# Substitutions in a minibinder against a CYTH domain-containing protein

The target was a CYTH domain-containing protein from Bacillales.

Target sequence: MSQEIEIEFKNLLTKDEYLKLKNTYTNHKMITQENHYFDTPFFHLKDMGSALRIREKSYGFQLTLKQPVKEGILETHQKLTPSEAKDMLENGGLIAGEVSDLLVKAGIPIQEIIHFGSLKTDRIEVPLGNNLLVLDHSKYLNKEDFEMEFEVKDRIEGESIFKKLLSNYKIPVRKTDNKIKRFYQEKIRQAT

Starting binder sequence: DEEERIKEILEELAEEFRAKGLDPGFRRIDYYDEETGKNYTVLLFAYKRKGKTYLAYRLDDPDGNPYMFDPNTDRLTVRRR

All structures and effects on binding described here came from computational modelling and scoring of the interface, not from experiments.

## 1. P66R

P66R, in the binder's fourth strand, decreased predicted affinity, so the starting sequence remained the reference. Pro66 had only grazed target Asp47. An arginine near an aspartate might look attractive, but this design could not be placed on the target with confidence, leaving no contacts to explain the result.

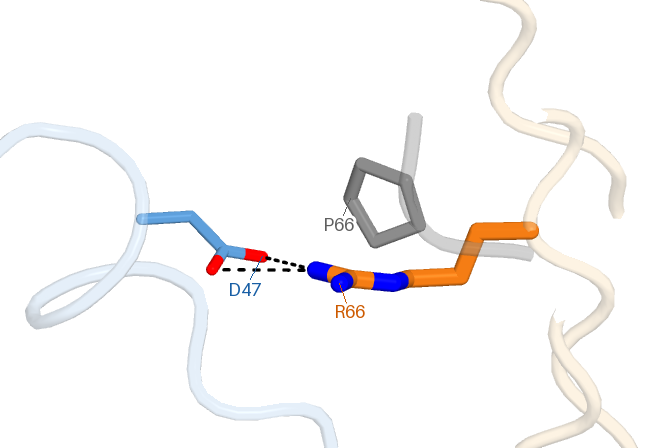
P66R is shown beside target Asp47, with the old side chain gray, the new one orange and the target residue blue. Throughout, dashed lines are the polar contacts of just the one model drawn; only those that persist from model to model count as bonds in the text.

## 2. F45N

F45N, in the second strand, was far superior by the score and became the reference. Phe45 had rested against target Pro41, Phe43 and Ile114. Asn45 kept the Pro41 contact and added a hydrogen bond to its backbone, which suggests that a small polar group suited this spot better than a bulky ring.

Elsewhere, binder Phe26 reached target Ala191 and binder Arg28 gained hydrogen bonds to the backbone of target Arg189 and Ala191, while binder Asp70 left target Phe42.

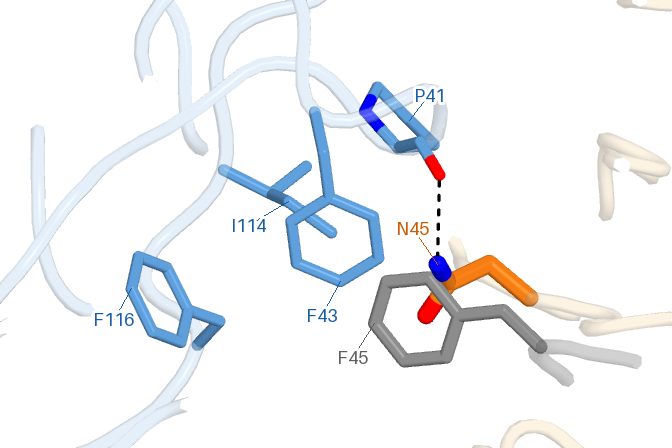
F45N is shown with target Pro41, Phe43, Ile114 and Phe116.

## 3. L43Y

With L43Y, also in the second strand, the design was less likely to bind, by the model, and was set aside. Leu43 had packed against target Ile188, which the larger, more polar tyrosine hardly touched. Binder Arg28 also lost its hydrogen bonds to target Arg189, Ala191 and Thr192. New contacts from binder Lys50 to target Asn91 and binder Arg79 to target His44 apparently did not compensate.

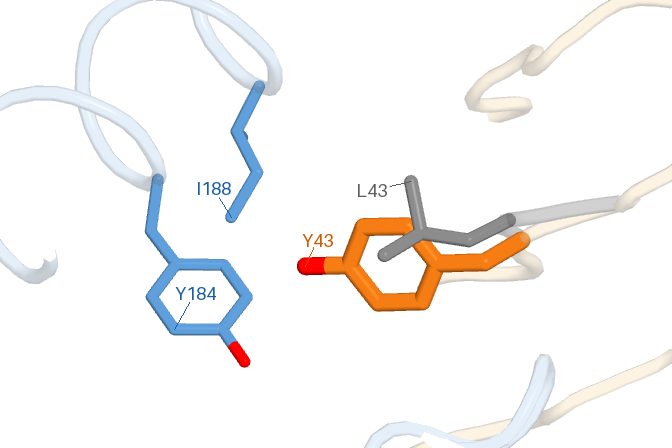
L43Y is shown with target Tyr184 and Ile188.

## 4. R49L+F69L

R49L+F69L was predicted to be strongly deleterious, and the reference stood. In the second strand, Arg49 had hydrogen-bonded to the backbone of target Asn91, Gln111, Glu112 and Ile113. Leucine's side chain cannot form such bonds, and it only skimmed that surface. Position 69, in the fourth strand, stayed at the fringe of target Phe42, while binder Arg28 lost hydrogen bonds near the target's C terminus. The missing bonds were a plausible cause, although neither substitution was tested alone.

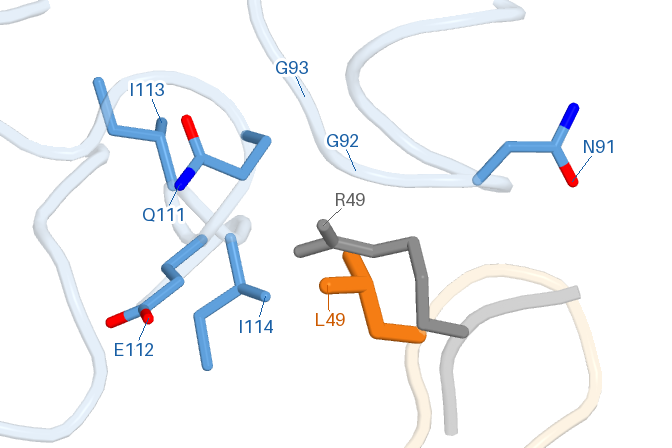
R49L is shown with target Asn91 to Gly93 and Gln111 to Ile114.

## 5. R49M+Y57L

Predicted affinity increased with R49M+Y57L, and both substitutions were carried forward. Met49 gave up the arginine's hydrogen bonds but still lay against target Glu112, perhaps because its flexible, unbranched chain could follow the surface. Position 57, in the third strand, barely met target Phe42 before or after. Binder Arg28 lost its bonds to target Arg189, Ala191 and Thr192, so the contacts offered no clear reason for the gain.

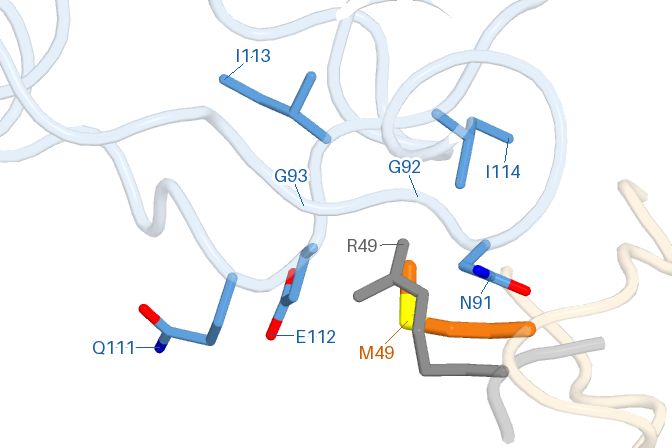
R49M is shown with target Asn91 to Gly93 and Gln111 to Ile114.

## 6. M49F+L57D

M49F+L57D was far inferior by the score and was dropped. In the reference, Met49 had leaned on target Glu112 and Leu57 had brushed target Phe42, but the new design gave no reliable binding pose. A rigid ring may have fitted poorly at position 49, or aspartate, generally a poor strand former, may have unsettled the binder's sheet.

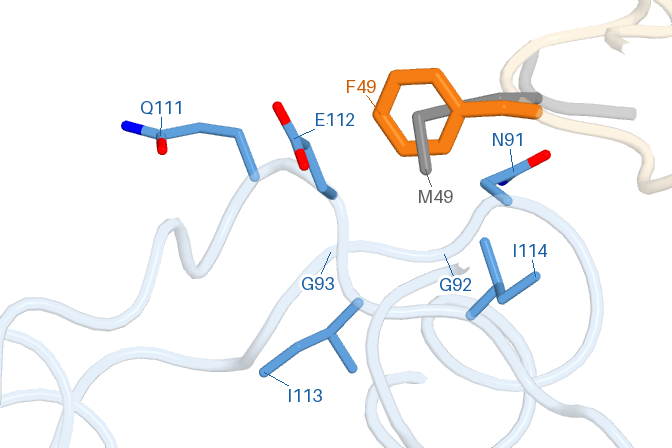
M49F is shown with target Asn91 to Gly93 and Gln111 to Ile114.

## 7. N45F+L57Y

Restoring two starting residues with N45F+L57Y sharply decreased predicted affinity, and neither was kept. Phe45 contacted target Pro41 and Ile114 but could not supply the asparagine's hydrogen bond, while Tyr57 remained peripheral to target Phe42. Binder Phe26, Ala56 and Met68 lost their packing on target Ala191, Pro41 and His44, respectively. Given design 2, position 45 was the likelier cause.

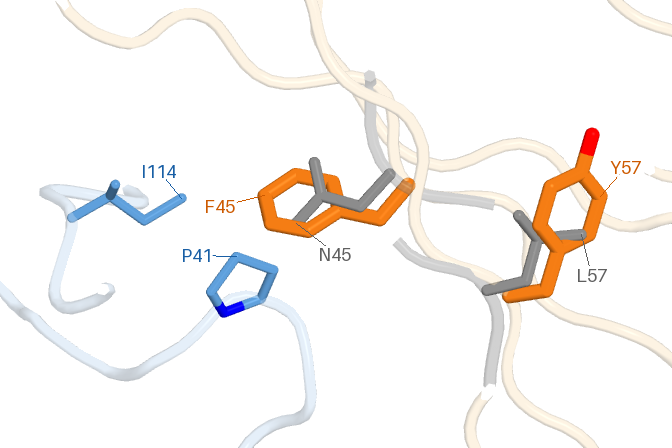
N45F+L57Y is shown with target Pro41 and Ile114.

## 8. A56S+F69Y

By the model, A56S+F69Y made the design much less likely to bind, leaving the reference unchanged. Ala56, in the third strand, had set its methyl group against target Pro41 and Phe42, whereas serine kept only Phe42. Tyr69 touched target Phe42 as lightly as Phe69 had, and binder Phe26 lost target Ala191. A hydroxyl may have been unwelcome in the nonpolar contact at position 56, but a cost from Tyr69 could not be excluded.

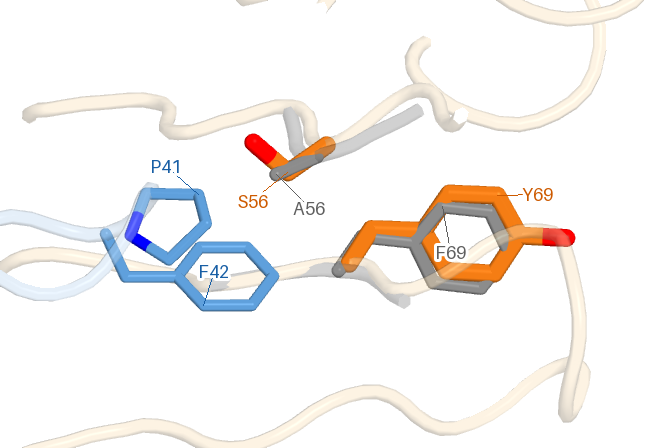
A56S+F69Y is shown with target Pro41 and Phe42.

## 9. F26L+R28H

The first-strand pair F26L+R28H was predicted to be beneficial and gave the new reference. Leu26 retained the phenylalanine's contacts with target Phe43, Lys187 and Ala191, losing Ile188. Arg28 had bonded to the backbone of target Ile188 and touched Ala191. His28 instead packed against target Ile188, Ala191 and Thr192, with a hydrogen bond to Thr192 and a backbone-to-backbone bond with Ala191.

The compact histidine may have fitted the target's C-terminal end more closely. Binder Arg58 also no longer sat near the like charge of target Lys46. Neither substitution could be credited separately.

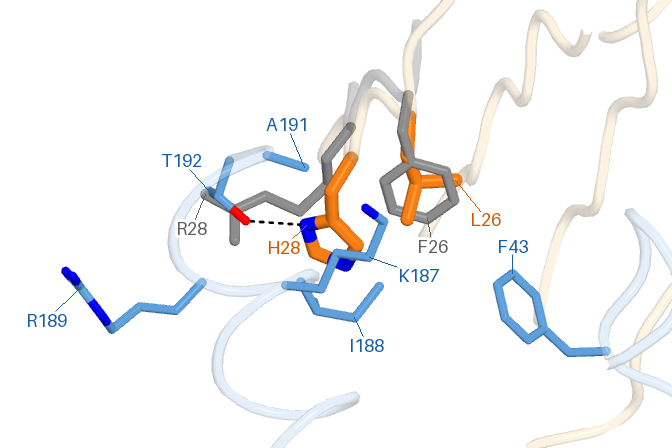
F26L+R28H is shown with target Phe43, Lys187, Ile188, Arg189, Ala191 and Thr192.

## 10. F69P

F69P was inferior by the score and was not retained. Proline packed on target Phe42, which Phe69 had scarcely reached. Binder Leu26 also gained target Tyr184 and Ile188, but binder His28 traded its hydrogen bonds with target Ala191 and Thr192 for one with Tyr184. Proline lacks a backbone NH and may have distorted the fourth strand, shifting contacts some distance away.

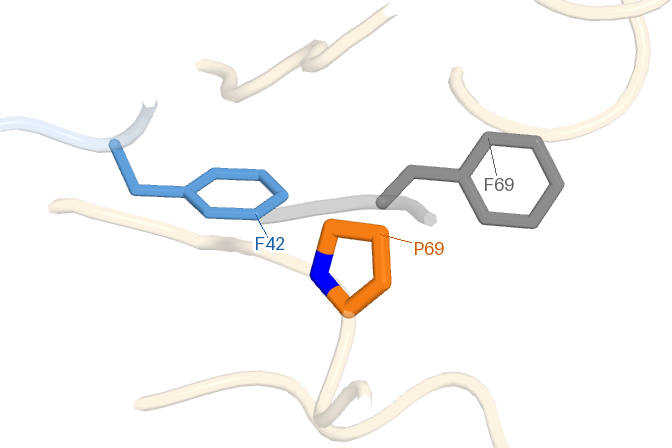
F69P is shown with target Phe42.

## 11. Y47W+L57V

Predicted affinity decreased with Y47W+L57V, so the reference held. In the second strand, Trp47 covered target Pro41 and Ile114 as tyrosine had, and Val57 stayed marginal to target Phe42. Binder Met49 moved from target Glu112 to Asn91, which binder Lys50 also reached. Binder His28 lost its packing on target Thr192, as did binder Ala56 on target Pro41. The larger ring found no new partners and may have displaced its neighbours, though its effect was not isolated.

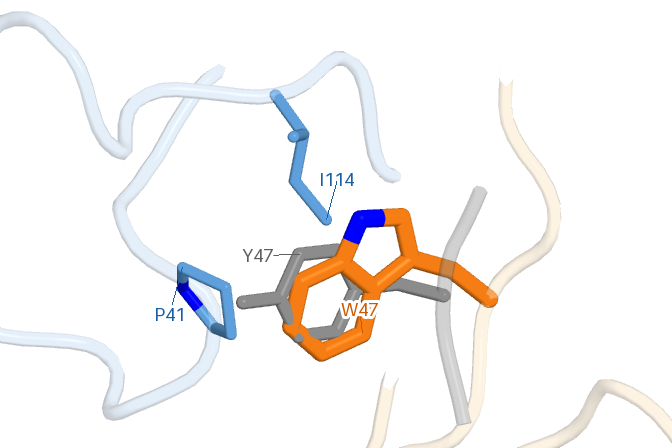
Y47W is shown with target Pro41 and Ile114.

## 12. N45F+M68F

N45F+M68F was predicted to be highly deleterious and was discarded. Phe45 again replaced the hydrogen bond to target Pro41 with packing on Pro41 and Ile114. In the fourth strand, Met68 had spanned target Phe42 and His44, while Phe68 reached only Phe42. Binder Leu26 exchanged target Phe43 for Ile188, and binder Arg58 lost its bond to the target Phe42 backbone and approached the positive Lys46. The result agreed with the earlier preference for Asn45, although Phe68 may have contributed.

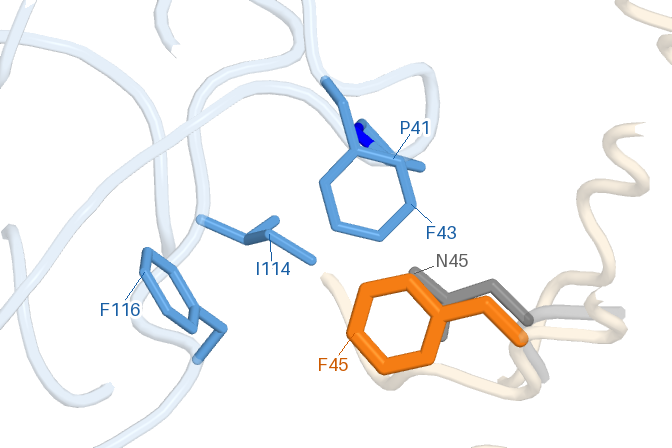
N45F is shown with target Pro41, Phe43, Ile114 and Phe116.

## 13. M49R+M68F

The M49R+M68F design was less likely to bind than the reference, by the model, and went no further. Arg49 exchanged methionine's packing on target Glu112 for a hydrogen bond to the Gln111 backbone. Phe68 preserved the contacts with target Phe42 and His44. The visible change was thus at position 49, though this pair alone could not establish the cause.

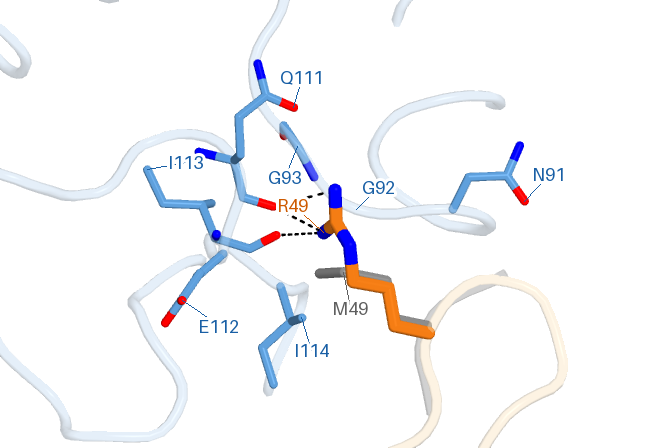
M49R is shown with target Asn91 to Gly93 and Gln111 to Ile114.

## 14. M49R

On its own, M49R decreased predicted affinity, so Met49 stayed. Arginine bonded to the backbone of target Asn91 and Gln111 instead of lying against Glu112. Binder Leu26 and Lys50 gained target Ile188 and Asn91, respectively, but binder His28 lost its backbone bond with target Ala191 and its packing on Ala191 and Thr192. The new hydrogen bonds may not have repaid the cost of stripping water from a charged group.

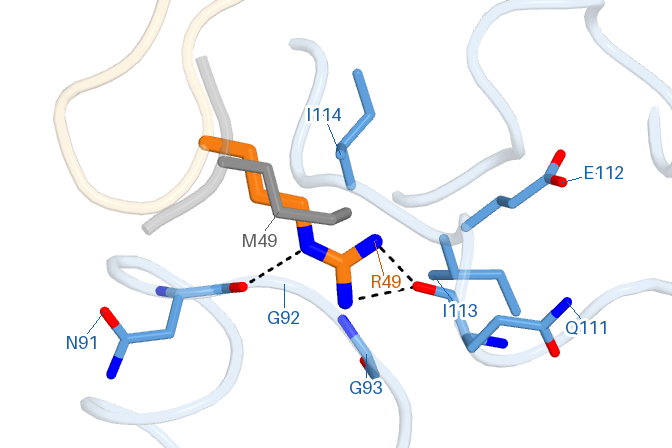
M49R is shown with target residues including Asn91, Gln111 and Glu112.

## 15. K50Y+A56G

K50Y+A56G was markedly inferior by the score, and neither substitution was adopted. Tyr50, in a binder loop, settled against target Asn91, which lysine had only grazed. Gly56 lost target Pro41 and nearly all contact with Phe42. Binder Leu26 and Met49 gained packing, but binder His28 lost target Ile188 and its hydrogen bonds to Ala191 and Thr192. As in design 8, the alanine methyl appeared important, though a second substitution again clouded the inference.

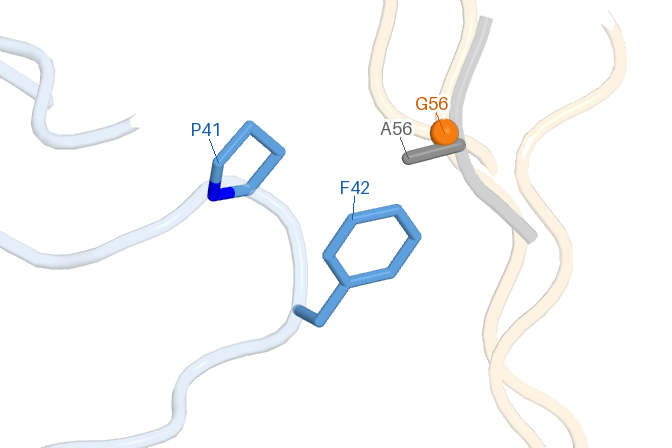
A56G is shown with target Pro41 and Phe42.

## 16. A56W

A56W greatly decreased predicted affinity, and alanine was retained. Ala56 had fitted against target Pro41 and Phe42, whereas the tryptophan design yielded no trustworthy arrangement of the complex. The simplest inference was that an indole ring could not fit where a methyl group had sat.

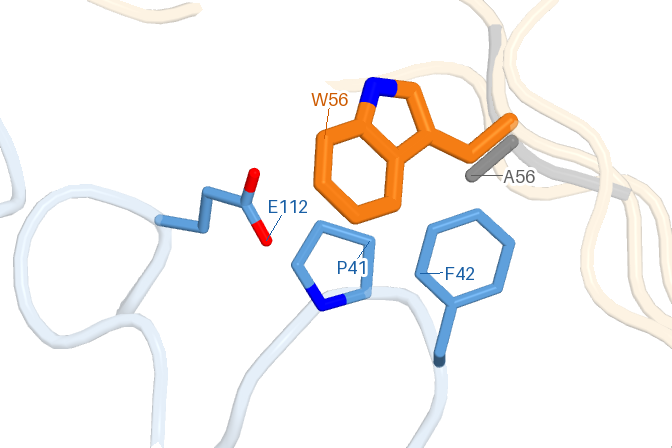
A56W is shown with target Pro41, Phe42 and Glu112.

## 17. L57K+R58K

L57K+R58K, in the third strand, was predicted to be severely deleterious and was rejected. Arg58 had formed both a salt bridge with target Asp47 and a hydrogen bond to the Phe42 backbone. Lys58 merely rested on Phe42, and Lys57 hardly touched it. Binder Leu43 and Met68 lost target Ile188 and His44, respectively, while binder Met49 and Lys50 gained contacts with target Gln111 and Asn91. Lysine kept the charge but probably could not bridge two partners as arginine's branched head had, and Lys57 may have added its own cost.

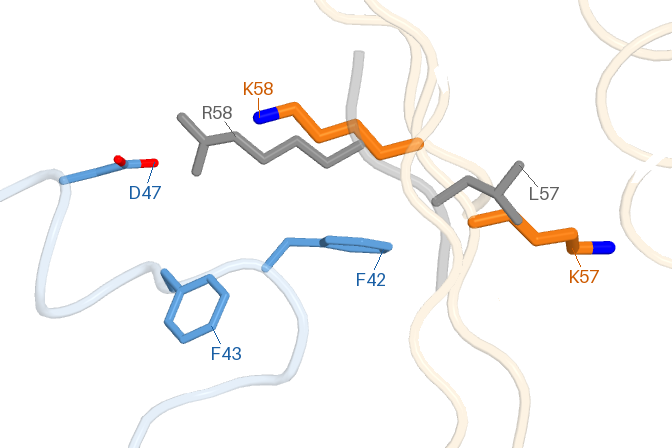
L57K+R58K is shown with target Phe42, Phe43 and Asp47.

## The final design and what the target wants

Design 9 was the best overall, carrying F26L+R28H+F45N+R49M+Y57L. It was far superior to the start by the score, and its interface was predicted with confidence.

Final binder sequence: DEEERIKEILEELAEEFRAKGLDPGLRHIDYYDEETGKNYTVLLNAYKMKGKTYLALRLDDPDGNPYMFDPNTDRLTVRRR

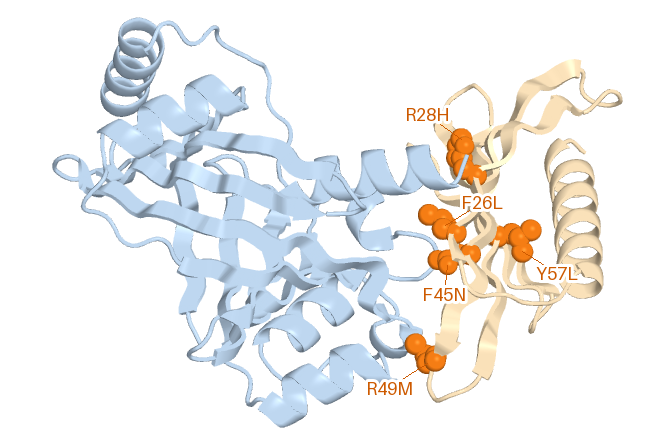
The final complex is shown with the target pale blue, the binder pale orange and the side chains that differ from the start as orange spheres.

Around target Pro41 and Phe42, the predictions favored a small hydrogen-bonding asparagine at binder position 45, an alanine at 56, and an arginine at 58 linking the Phe42 backbone to Asp47. Binder Tyr47 and Met68 supplied the surrounding packing. Binder Arg79 and Arg81 contacted target His44 and Asp47, respectively, but were never varied.

Toward the target's C terminus, the favored binder had leucines at 26 and 43 for nonpolar packing and a histidine at 28 that both packed and hydrogen-bonded. Beside target Glu112, methionine was preferred to arginine at binder position 49.

Single substitutions argued against Phe45, Tyr43, Arg49, Trp56, Arg66 and Pro69 in the binder. The evidence against Ser56, Gly56, Trp47, Lys58 and charged residues at 57 came only from pairs and was less certain. Overall, the predictions favored modestly sized side chains and well-placed hydrogen bonds over added aromatic bulk.